# Designing a minibinder against a Nocardioides histidine kinase domain

The target was a histidine kinase dimerization/phospho-acceptor domain-containing protein from an unclassified Nocardioides, and the sequence may represent just one of its domains. The binder was a 91-residue minibinder.

Target sequence: MVPAAAGSSDTTQTKILDLAAGLNHHLRTPLTILVAHSELLTTHAETLPTGQRATVHALDQAVQHLNDAVGRVCDLLREVQVRAHH

Starting binder sequence: MSRRRRRRAGLDEELERAERALREFEREFFRVVARFLRLTADGDPELQRLRRGIAREAVRYGEERGWDLERLREEDPELARLYEEVRRAAR

Backbone model:
Amino acid sequence: MVPAAAGSSDTTQTKILDLAAGLNHHLRTPLTILVAHSELLTTHAETLPTGQRATVHALDQAVQHLNDAVGRVCDLLREVQVRAHH
Amino acid sequence: MSRRRRRRAGLDEELERAERALREFEREFFRVVARFLRLTADGDPELQRLRRGIAREAVRYGEERGWDLERLREEDPELARLYEEVRRAAR
Repeated sequence: MVPAAAGSSDTTQTKILDLAAGLNHHLRTPLTILVAHSELLTTHAETLPTGQRATVHALDQAVQHLNDAVGRVCDLLREVQVRAHH
Repeated sequence: MSRRRRRRAGLDEELERAERALREFEREFFRVVARFLRLTADGDPELQRLRRGIAREAVRYGEERGWDLERLREEDPELARLYEEVRRAAR
């Protein structure tokens, strides 16, 4: 019989692993699309009024911050899985 | 209308689409973080430290975006609720 604590930890670790994998897979395509939108807009920003040009720059900065945050959270989620096992 | 003006109109639509996509991604990201927080509410001290670290990275993003909870509640109630939940865990 698997101890309740061990069984509970095993199930939780599986869900955390699924979250980490899901974050990379589930969000990778939307993130890639978002980066592509930002690059397209940045490439053509010169054809926009100055105010919209600033908006494109702000969008690009937000996308970069988001990419960094996702990466850091994914790294921490993997660390949680490793530490919980060991 | 000139080709240049037609292209600019398409870029306006692209910008709106990108802004919508960014907000949808932000919601999904915070949903994932919040789910993690719920799954790990009763963890040992080491897990609680890592849990707080994850919450803090998400809060850092919201701060970099300049989010104000009052304003966010009016604009995107789901994201505001998620952000508030994550902020509590980051303390």

The site was a long, mostly helical surface. The binder's first helix ran from target Leu48 and His44, across a hydrophobic stretch around Leu34 and Leu66, to Leu19 and Ile16. Its second helix lay along the target from Ala62 to Arg83, meeting both nonpolar and charged side chains.

All structures and effects on binding came from a prediction model, and none was measured. Each variant was built on the running best, initially the starting design, and compared with it.

## Variant 1: F29M

F29M yielded a binder predicted to grip the target less firmly than the running best. Binder Phe29, in the first helix, had packed against target Leu66, Ala69, Val70 and Val73. Methionine kept these except Val73, which binder Val33 picked up. A flexible chain probably filled this hydrophobic patch less well than the flat ring.

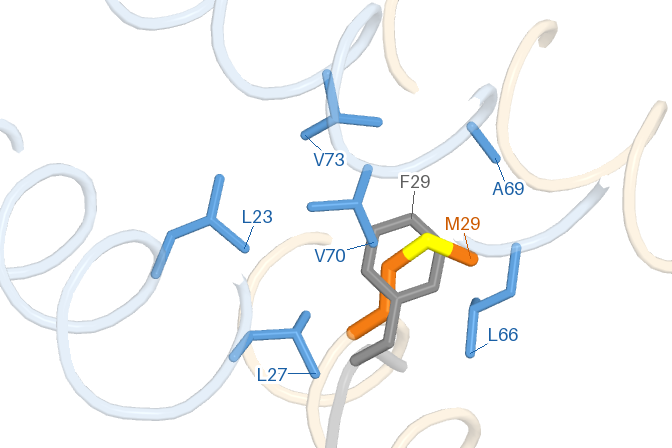
F29M near target Leu66, Ala69, Val70 and Val73, with the old side chain gray, the new one orange and target residues blue. Dashes in these pictures mark polar contacts in a single prediction; the description keeps to bonds found in a majority of the models.

## Variant 2: L22Y/F29N

L22Y/F29N greatly weakened predicted binding, and the model could not place the binder with confidence. Binder Leu22 had rested on target Leu34 and Leu59, and binder Phe29 on the patch around target Val70. Both replacements brought polar groups to greasy surfaces, where burial is costly, so either could have been responsible.

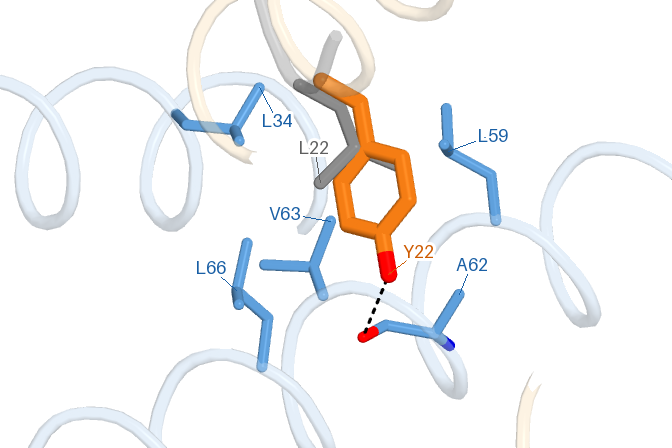
L22Y with target Leu34, Leu59, Ala62, Val63 and Leu66.

## Variant 3: E26F

With E26F, the design was likely a far poorer binder than the running best. Binder Glu26 had only grazed target Leu66, and the variant had no reliable pose. A ring might seem a good partner for leucine, but perhaps there was no room for it. The contacts did not settle the cause.

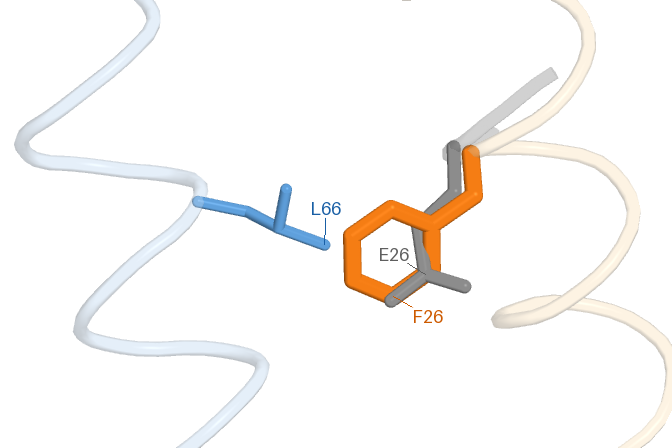
E26F beside target Leu66.

## Variant 4: L22M

L22M gave a binder expected to hold the target much less firmly. Methionine kept target Leu34, let go of Leu59 and reached Ala62, Val63 and Leu66. Far away, binder Leu39 gained target Ile16, while binder Glu46 lost its salt bridge to target Arg83. The longer side chain may have shifted how the binder sat, though the contacts hardly explained so large a drop.

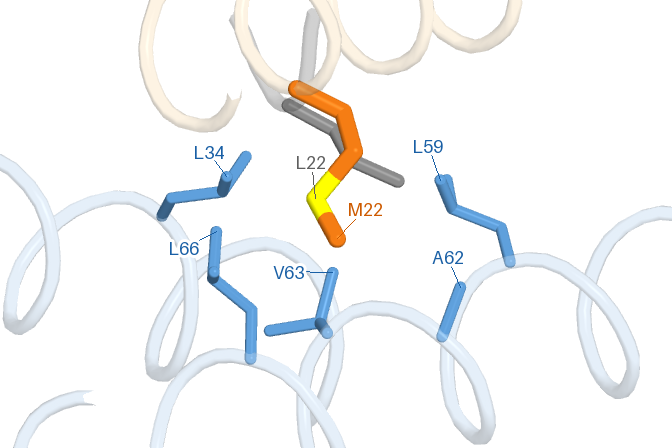
L22M among target Leu34, Leu59, Ala62, Val63 and Leu66.

## Variant 5: L15D/L50G

L15D/L50G weakened modelled binding and changed the pose. Binder Leu15 had packed on target Leu41 and Thr55, and binder Leu50 on target Leu76, Glu79 and Val80. Now Asp15 lay against target Ile16 and Gly50 brushed target His37, each far from its former partners. Removing hydrophobic packing from both ends of the interface probably made the original arrangement less favorable.

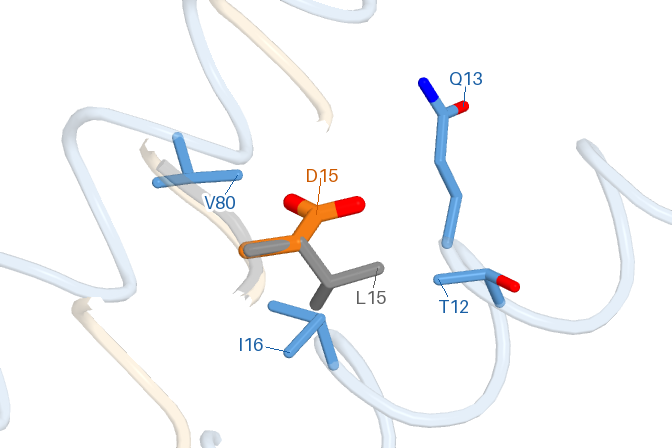
L15D near target Thr12, Gln13, Ile16 and Val80, with the old binder laid onto the new pose.

## Variant 6: L22F

L22F made for a likely poorer binder than the running best. Phenylalanine retained target Leu34 and Leu59 and added Ala62, Val63 and Leu66, and binder Val32 gained target Leu19. However, binder Leu11 left target His44, and binder Glu14 lost its hydrogen bond to target His37. As with methionine, a longer reach at position 22 seemed to disturb the fit elsewhere.

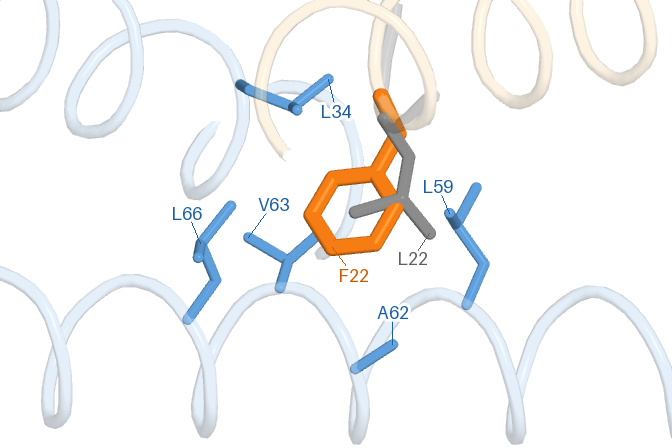
L22F among target Leu34, Leu59, Ala62, Val63 and Leu66.

## Variant 7: L11S/F25A

L11S/F25A yielded a binder with a looser predicted grip. Binder Phe25 had nestled among target Leu27, Pro30, Leu31, Leu34, Leu66 and Val70, a pocket that alanine only skimmed. Ser11 likewise gave up leucine's packing on target His44 and Leu48, and the bond from binder Glu14 to target His37 disappeared. Emptying the pocket was a plausible cause, but the replacements were not separated.

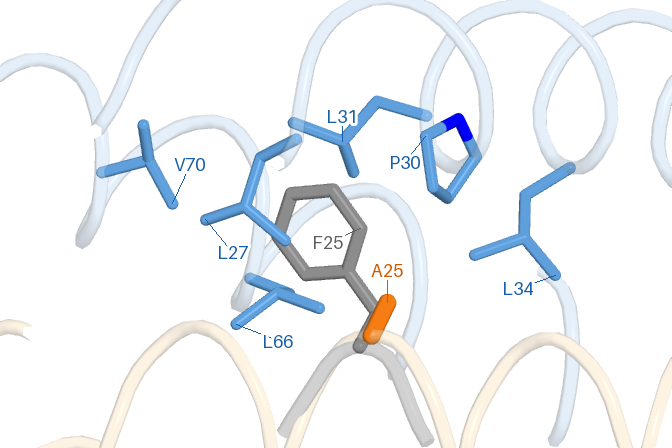
F25A with target Leu27, Pro30, Leu31, Leu34, Leu66 and Val70.

## Variant 8: F25I/F29W

F25I/F29W sharply reduced computed binding. Binder Ile25 no longer reached target Leu27 or Val70, while binder Trp29 gained target Leu27 but lost Val73. Binder Glu46 also stopped packing on target Arg83. Both positions stayed hydrophobic, which suggested that shape mattered here: a larger ring at one did not make up for a smaller side chain at the other.

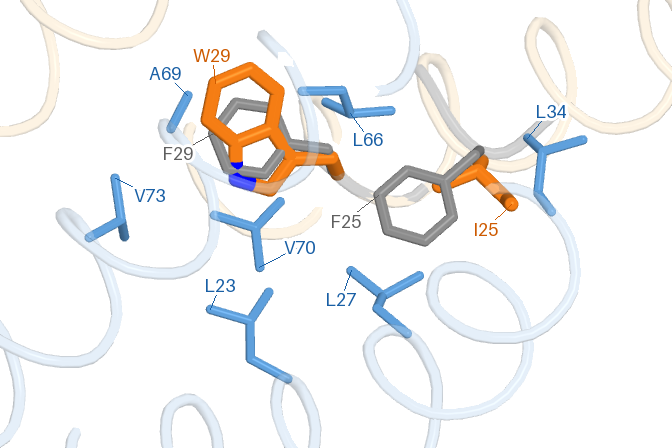
F25I/F29W with target Leu27, Leu34, Leu66, Val70 and Val73.

## Variant 9: E57W/Y61M

With E57W/Y61M, the design was likely a much poorer binder, and no trustworthy pose emerged. In the second helix, binder Glu57 had lain against target Arg72, and binder Tyr61 against target His65, Leu66 and Ala69. Losing the negative charge beside the arginine, losing the tyrosine ring, or both could have contributed.

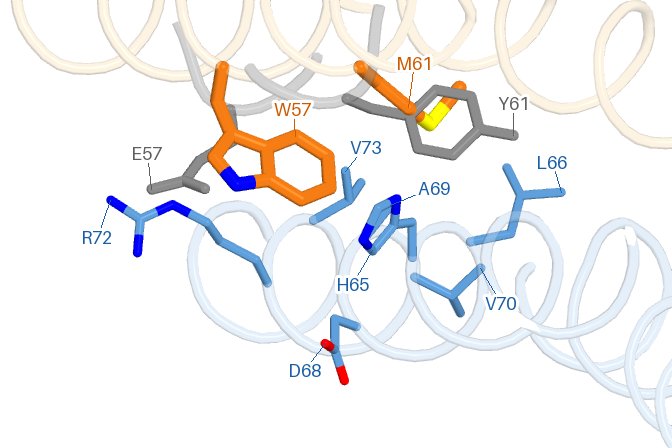
E57W/Y61M near target His65, Leu66, Ala69 and Arg72.

## Variant 10: F29G/F36W

F29G/F36W produced a binder predicted to grip far less firmly, with its placement uncertain. Glycine removed the ring that had covered the patch around target Val70, and it also tends to destabilize helices. Binder Phe36 had fitted against target Ile16, Leu19 and Leu77, where tryptophan may have been too bulky.

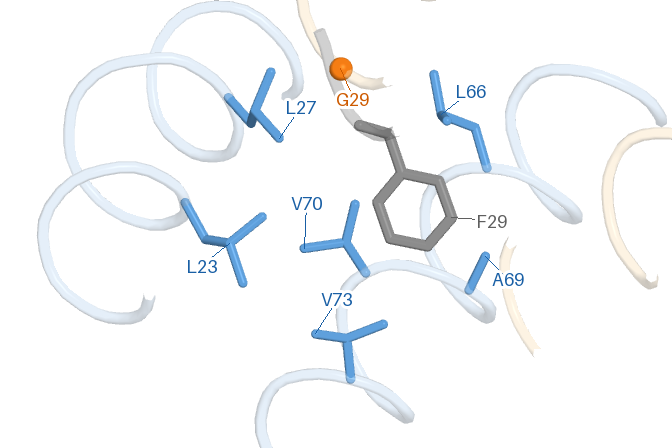
F29G near target Leu66, Ala69, Val70 and Val73.

## Variant 11: E14S/R65Y

E14S/R65Y greatly weakened predicted binding and left no dependable pose. Binder Glu14 had hydrogen-bonded to target His37 and packed on target Leu40 and Leu41, while binder Arg65 had touched target Ala62. Serine was probably too short to do glutamate's work, but the new tyrosine could equally have been at fault.

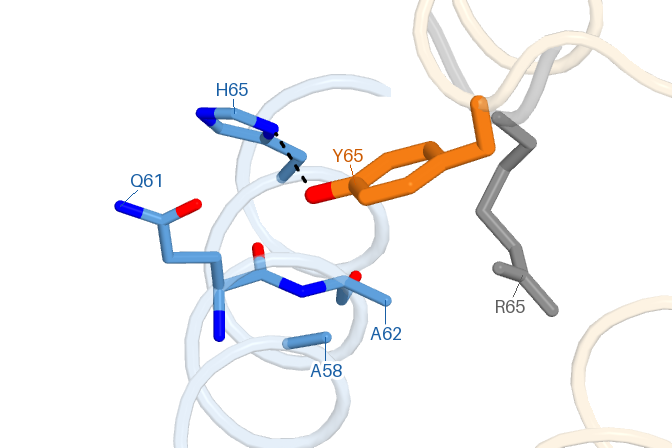
R65Y near target Ala58, Gln61, Ala62 and His65.

## Variant 12: R4S/L11N

R4S/L11N gave a binder likely on par with the running best, and it was not adopted. Binder Arg4, in a loop, had scarcely met target Thr47, and serine made no lasting contact. Binder Asn11 lost target His44 and only brushed Leu48, and binder Glu14 again lost its bond to target His37. These peripheral contacts therefore appeared dispensable, pointing toward F25A as the costlier half of L11S/F25A.

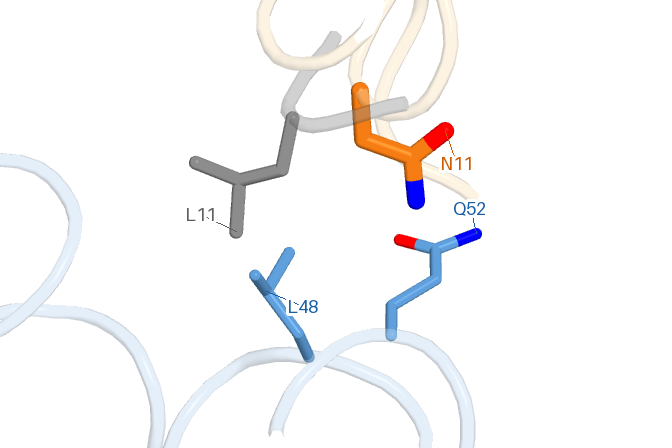
L11N near target Leu48 and Gln52, with the old binder laid onto the new pose.

## Variant 13: A21Q/Y61W

A21Q/Y61W yielded a binder expected to hold the target far less firmly, and its pose was unresolved. Binder Ala21 had sat just within reach of target Leu34, a poor partner for a polar glutamine. Tryptophan enlarged the binder ring facing target His65, Leu66 and Ala69. Both variants that replaced Tyr61 fared badly, but each carried another replacement.

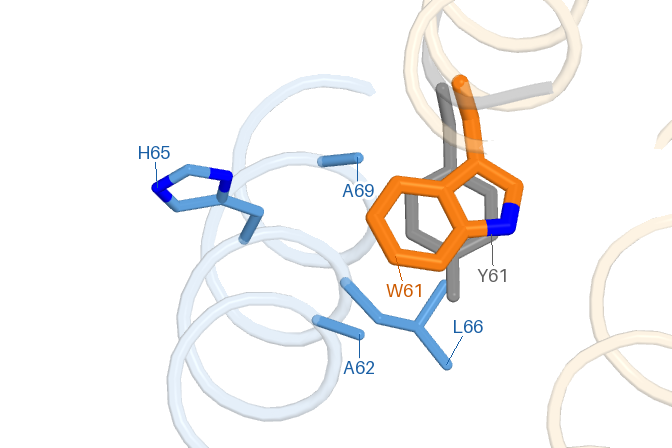
Y61W near target Ala62, His65, Leu66 and Ala69.

## Variant 14: A18L/G53A

A18L/G53A strengthened predicted binding and became the running best. Binder Ala18 had packed only on target His37, whereas leucine extended to target Leu34, Ser38, Leu41 and Leu59. Binder Leu15 and Glu19 also gained target Leu59, while binder Leu22 released it. In the second helix, Ala53 packed on target Leu76, which glycine had merely approached.

Both replacements probably filled spare space beside hydrophobic residues, and alanine also suits a helix better than glycine. Their separate shares remained unknown.

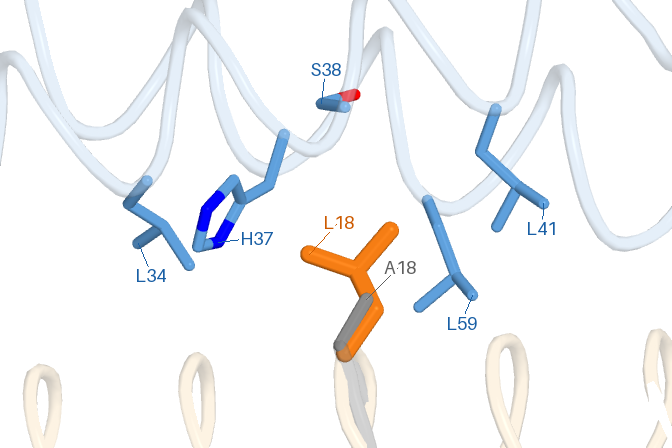
A18L among target Leu34, His37, Ser38, Leu41 and Leu59.

## Variant 15: F25W

With F25W added to A18L/G53A, the design was likely a poorer binder than the running best. Tryptophan kept target Leu27, Pro30 and Leu34 and gained His26, but lost Leu31, Leu66 and Val70. Binder Leu22 and Glu28 gained contacts, while binder Thr40 left target Ile16. Together with the alanine and isoleucine variants, this suggested a pocket matched to phenylalanine's size and shape.

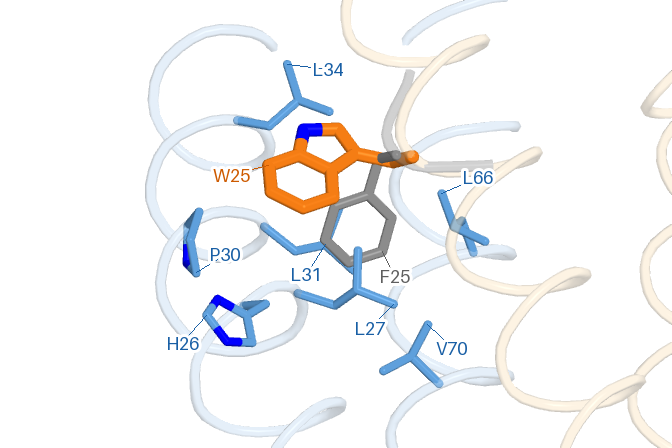
F25W with target His26, Leu27, Pro30, Leu31, Leu34, Leu66 and Val70.

## Variant 16: D12P/L47M

D12P/L47M yielded a binder predicted to grip more firmly, and it became the running best. Binder Pro12 gave up aspartate's hydrogen bond to target Gln52, and binder Met47 packed on target Val80 as leucine had. Binder Leu22 gained target Leu34, but binder Glu14 lost target Leu41 and binder Phe29 lost target Leu66.

These contacts did not explain the gain. Proline can be accommodated near the start of a helix and may have steadied this one, though neither replacement was tested alone.

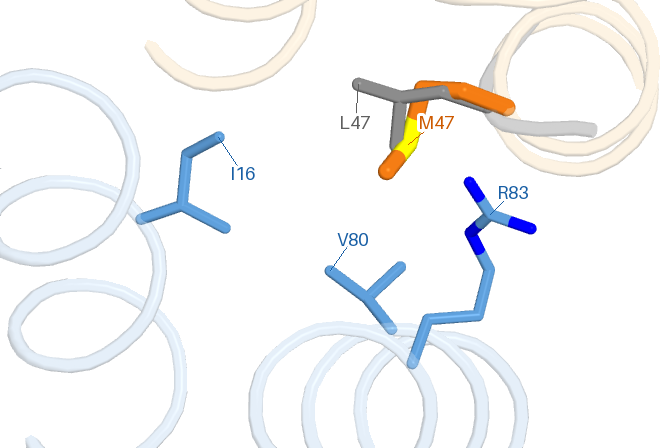
L47M near target Ile16, Val80 and Arg83.

## Variant 17: V32F

V32F strengthened modelled binding and was carried forward with the earlier A18L/G53A and D12P/L47M. In the running best, binder Val32 had packed on target Leu19 and Leu23. Phenylalanine kept both and also reached target Leu77, although binder Leu22 lost target Leu34. The ring probably spanned a leucine-lined space that valine was too short to fill.

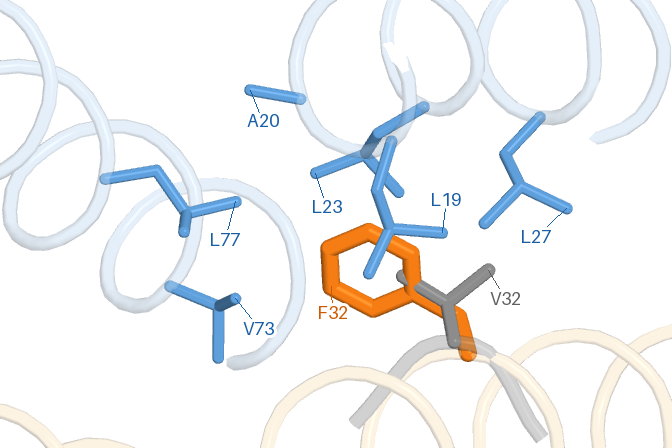
V32F with target Leu19, Ala20, Leu23, Leu27, Val73 and Leu77.

## Variant 18: L15M/E64M

L15M/E64M gave a binder likely on par with the running best, and it was not kept. Binder Met15 retained target Gln52, Thr55 and Val56 but lost Leu59. Binder Met64 still packed on target His65, without glutamate's hydrogen bond, and binder Glu46 was no longer close to the like-charged target Glu79. The changes may have been minor or may have offset one another.

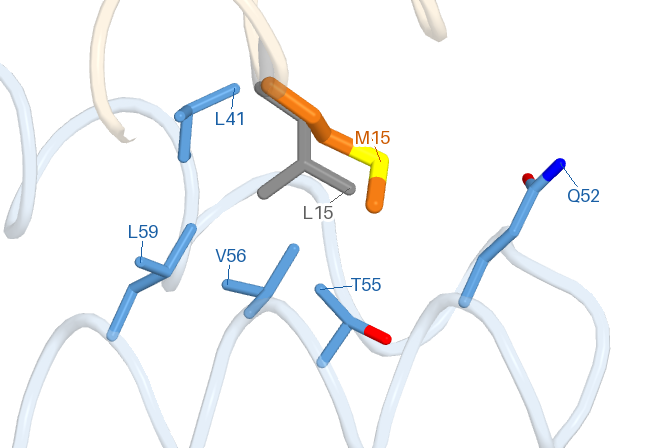
L15M with target Leu41, Gln52, Thr55, Val56 and Leu59.

## The final design

The overall best was variant 17, carrying D12P/A18L/V32F/L47M/G53A. It was predicted to bind far better than the starting design, with a confidently modelled interface.

Final binder sequence: MSRRRRRRAGLPEELERLERALREFEREFFRFVARFLRLTADGDPEMQRLRRAIAREAVRYGEERGWDLERLREEDPELARLYEEVRRAAR

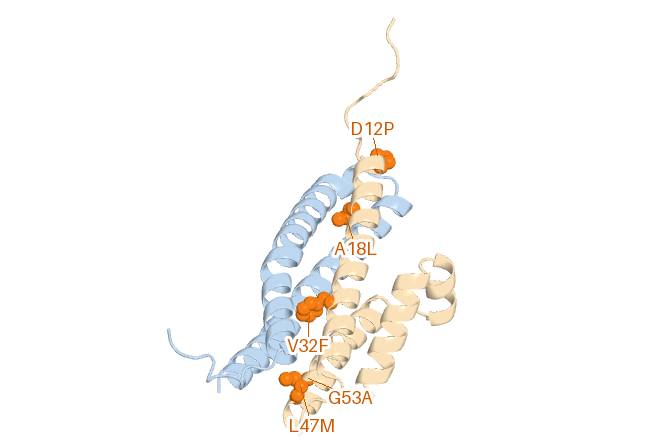
The final complex, with the target pale blue, the binder pale orange and side chains that differ from the start as orange spheres.

## What this target wants from a binder

The predictions favored a row of well-fitted hydrophobic side chains along the binder's first helix. The best-supported were phenylalanines: Phe25 in the pocket around target Leu31 and Leu66, Phe29 on target Ala69, Val70 and Val73, and Phe32 against target Leu19, Leu23 and Leu77. Binder Leu18, facing target Leu41 and Leu59, was favored jointly with Ala53, facing target Leu76. Binder Pro12 and Met47 were also favored only as a pair.

On weaker evidence, the predictions supported keeping leucine or methionine at binder position 15, along with binder Phe36 and Leu50 near target Val80. The same went for binder Glu57 beside target Arg72 and binder Tyr61 on target His65 and Leu66. The binder's hydrogen bonds to target His37, Gln52 and His65 each appeared expendable in at least one variant.

The predictions disfavored phenylalanine at binder position 26, every replacement tried for binder Phe25 or Phe29, and longer side chains in place of binder Leu22, even though that leucine made little contact in the final design. Added bulk was favored only where there seemed to be room for it, and touching more of the target did not by itself improve predicted binding.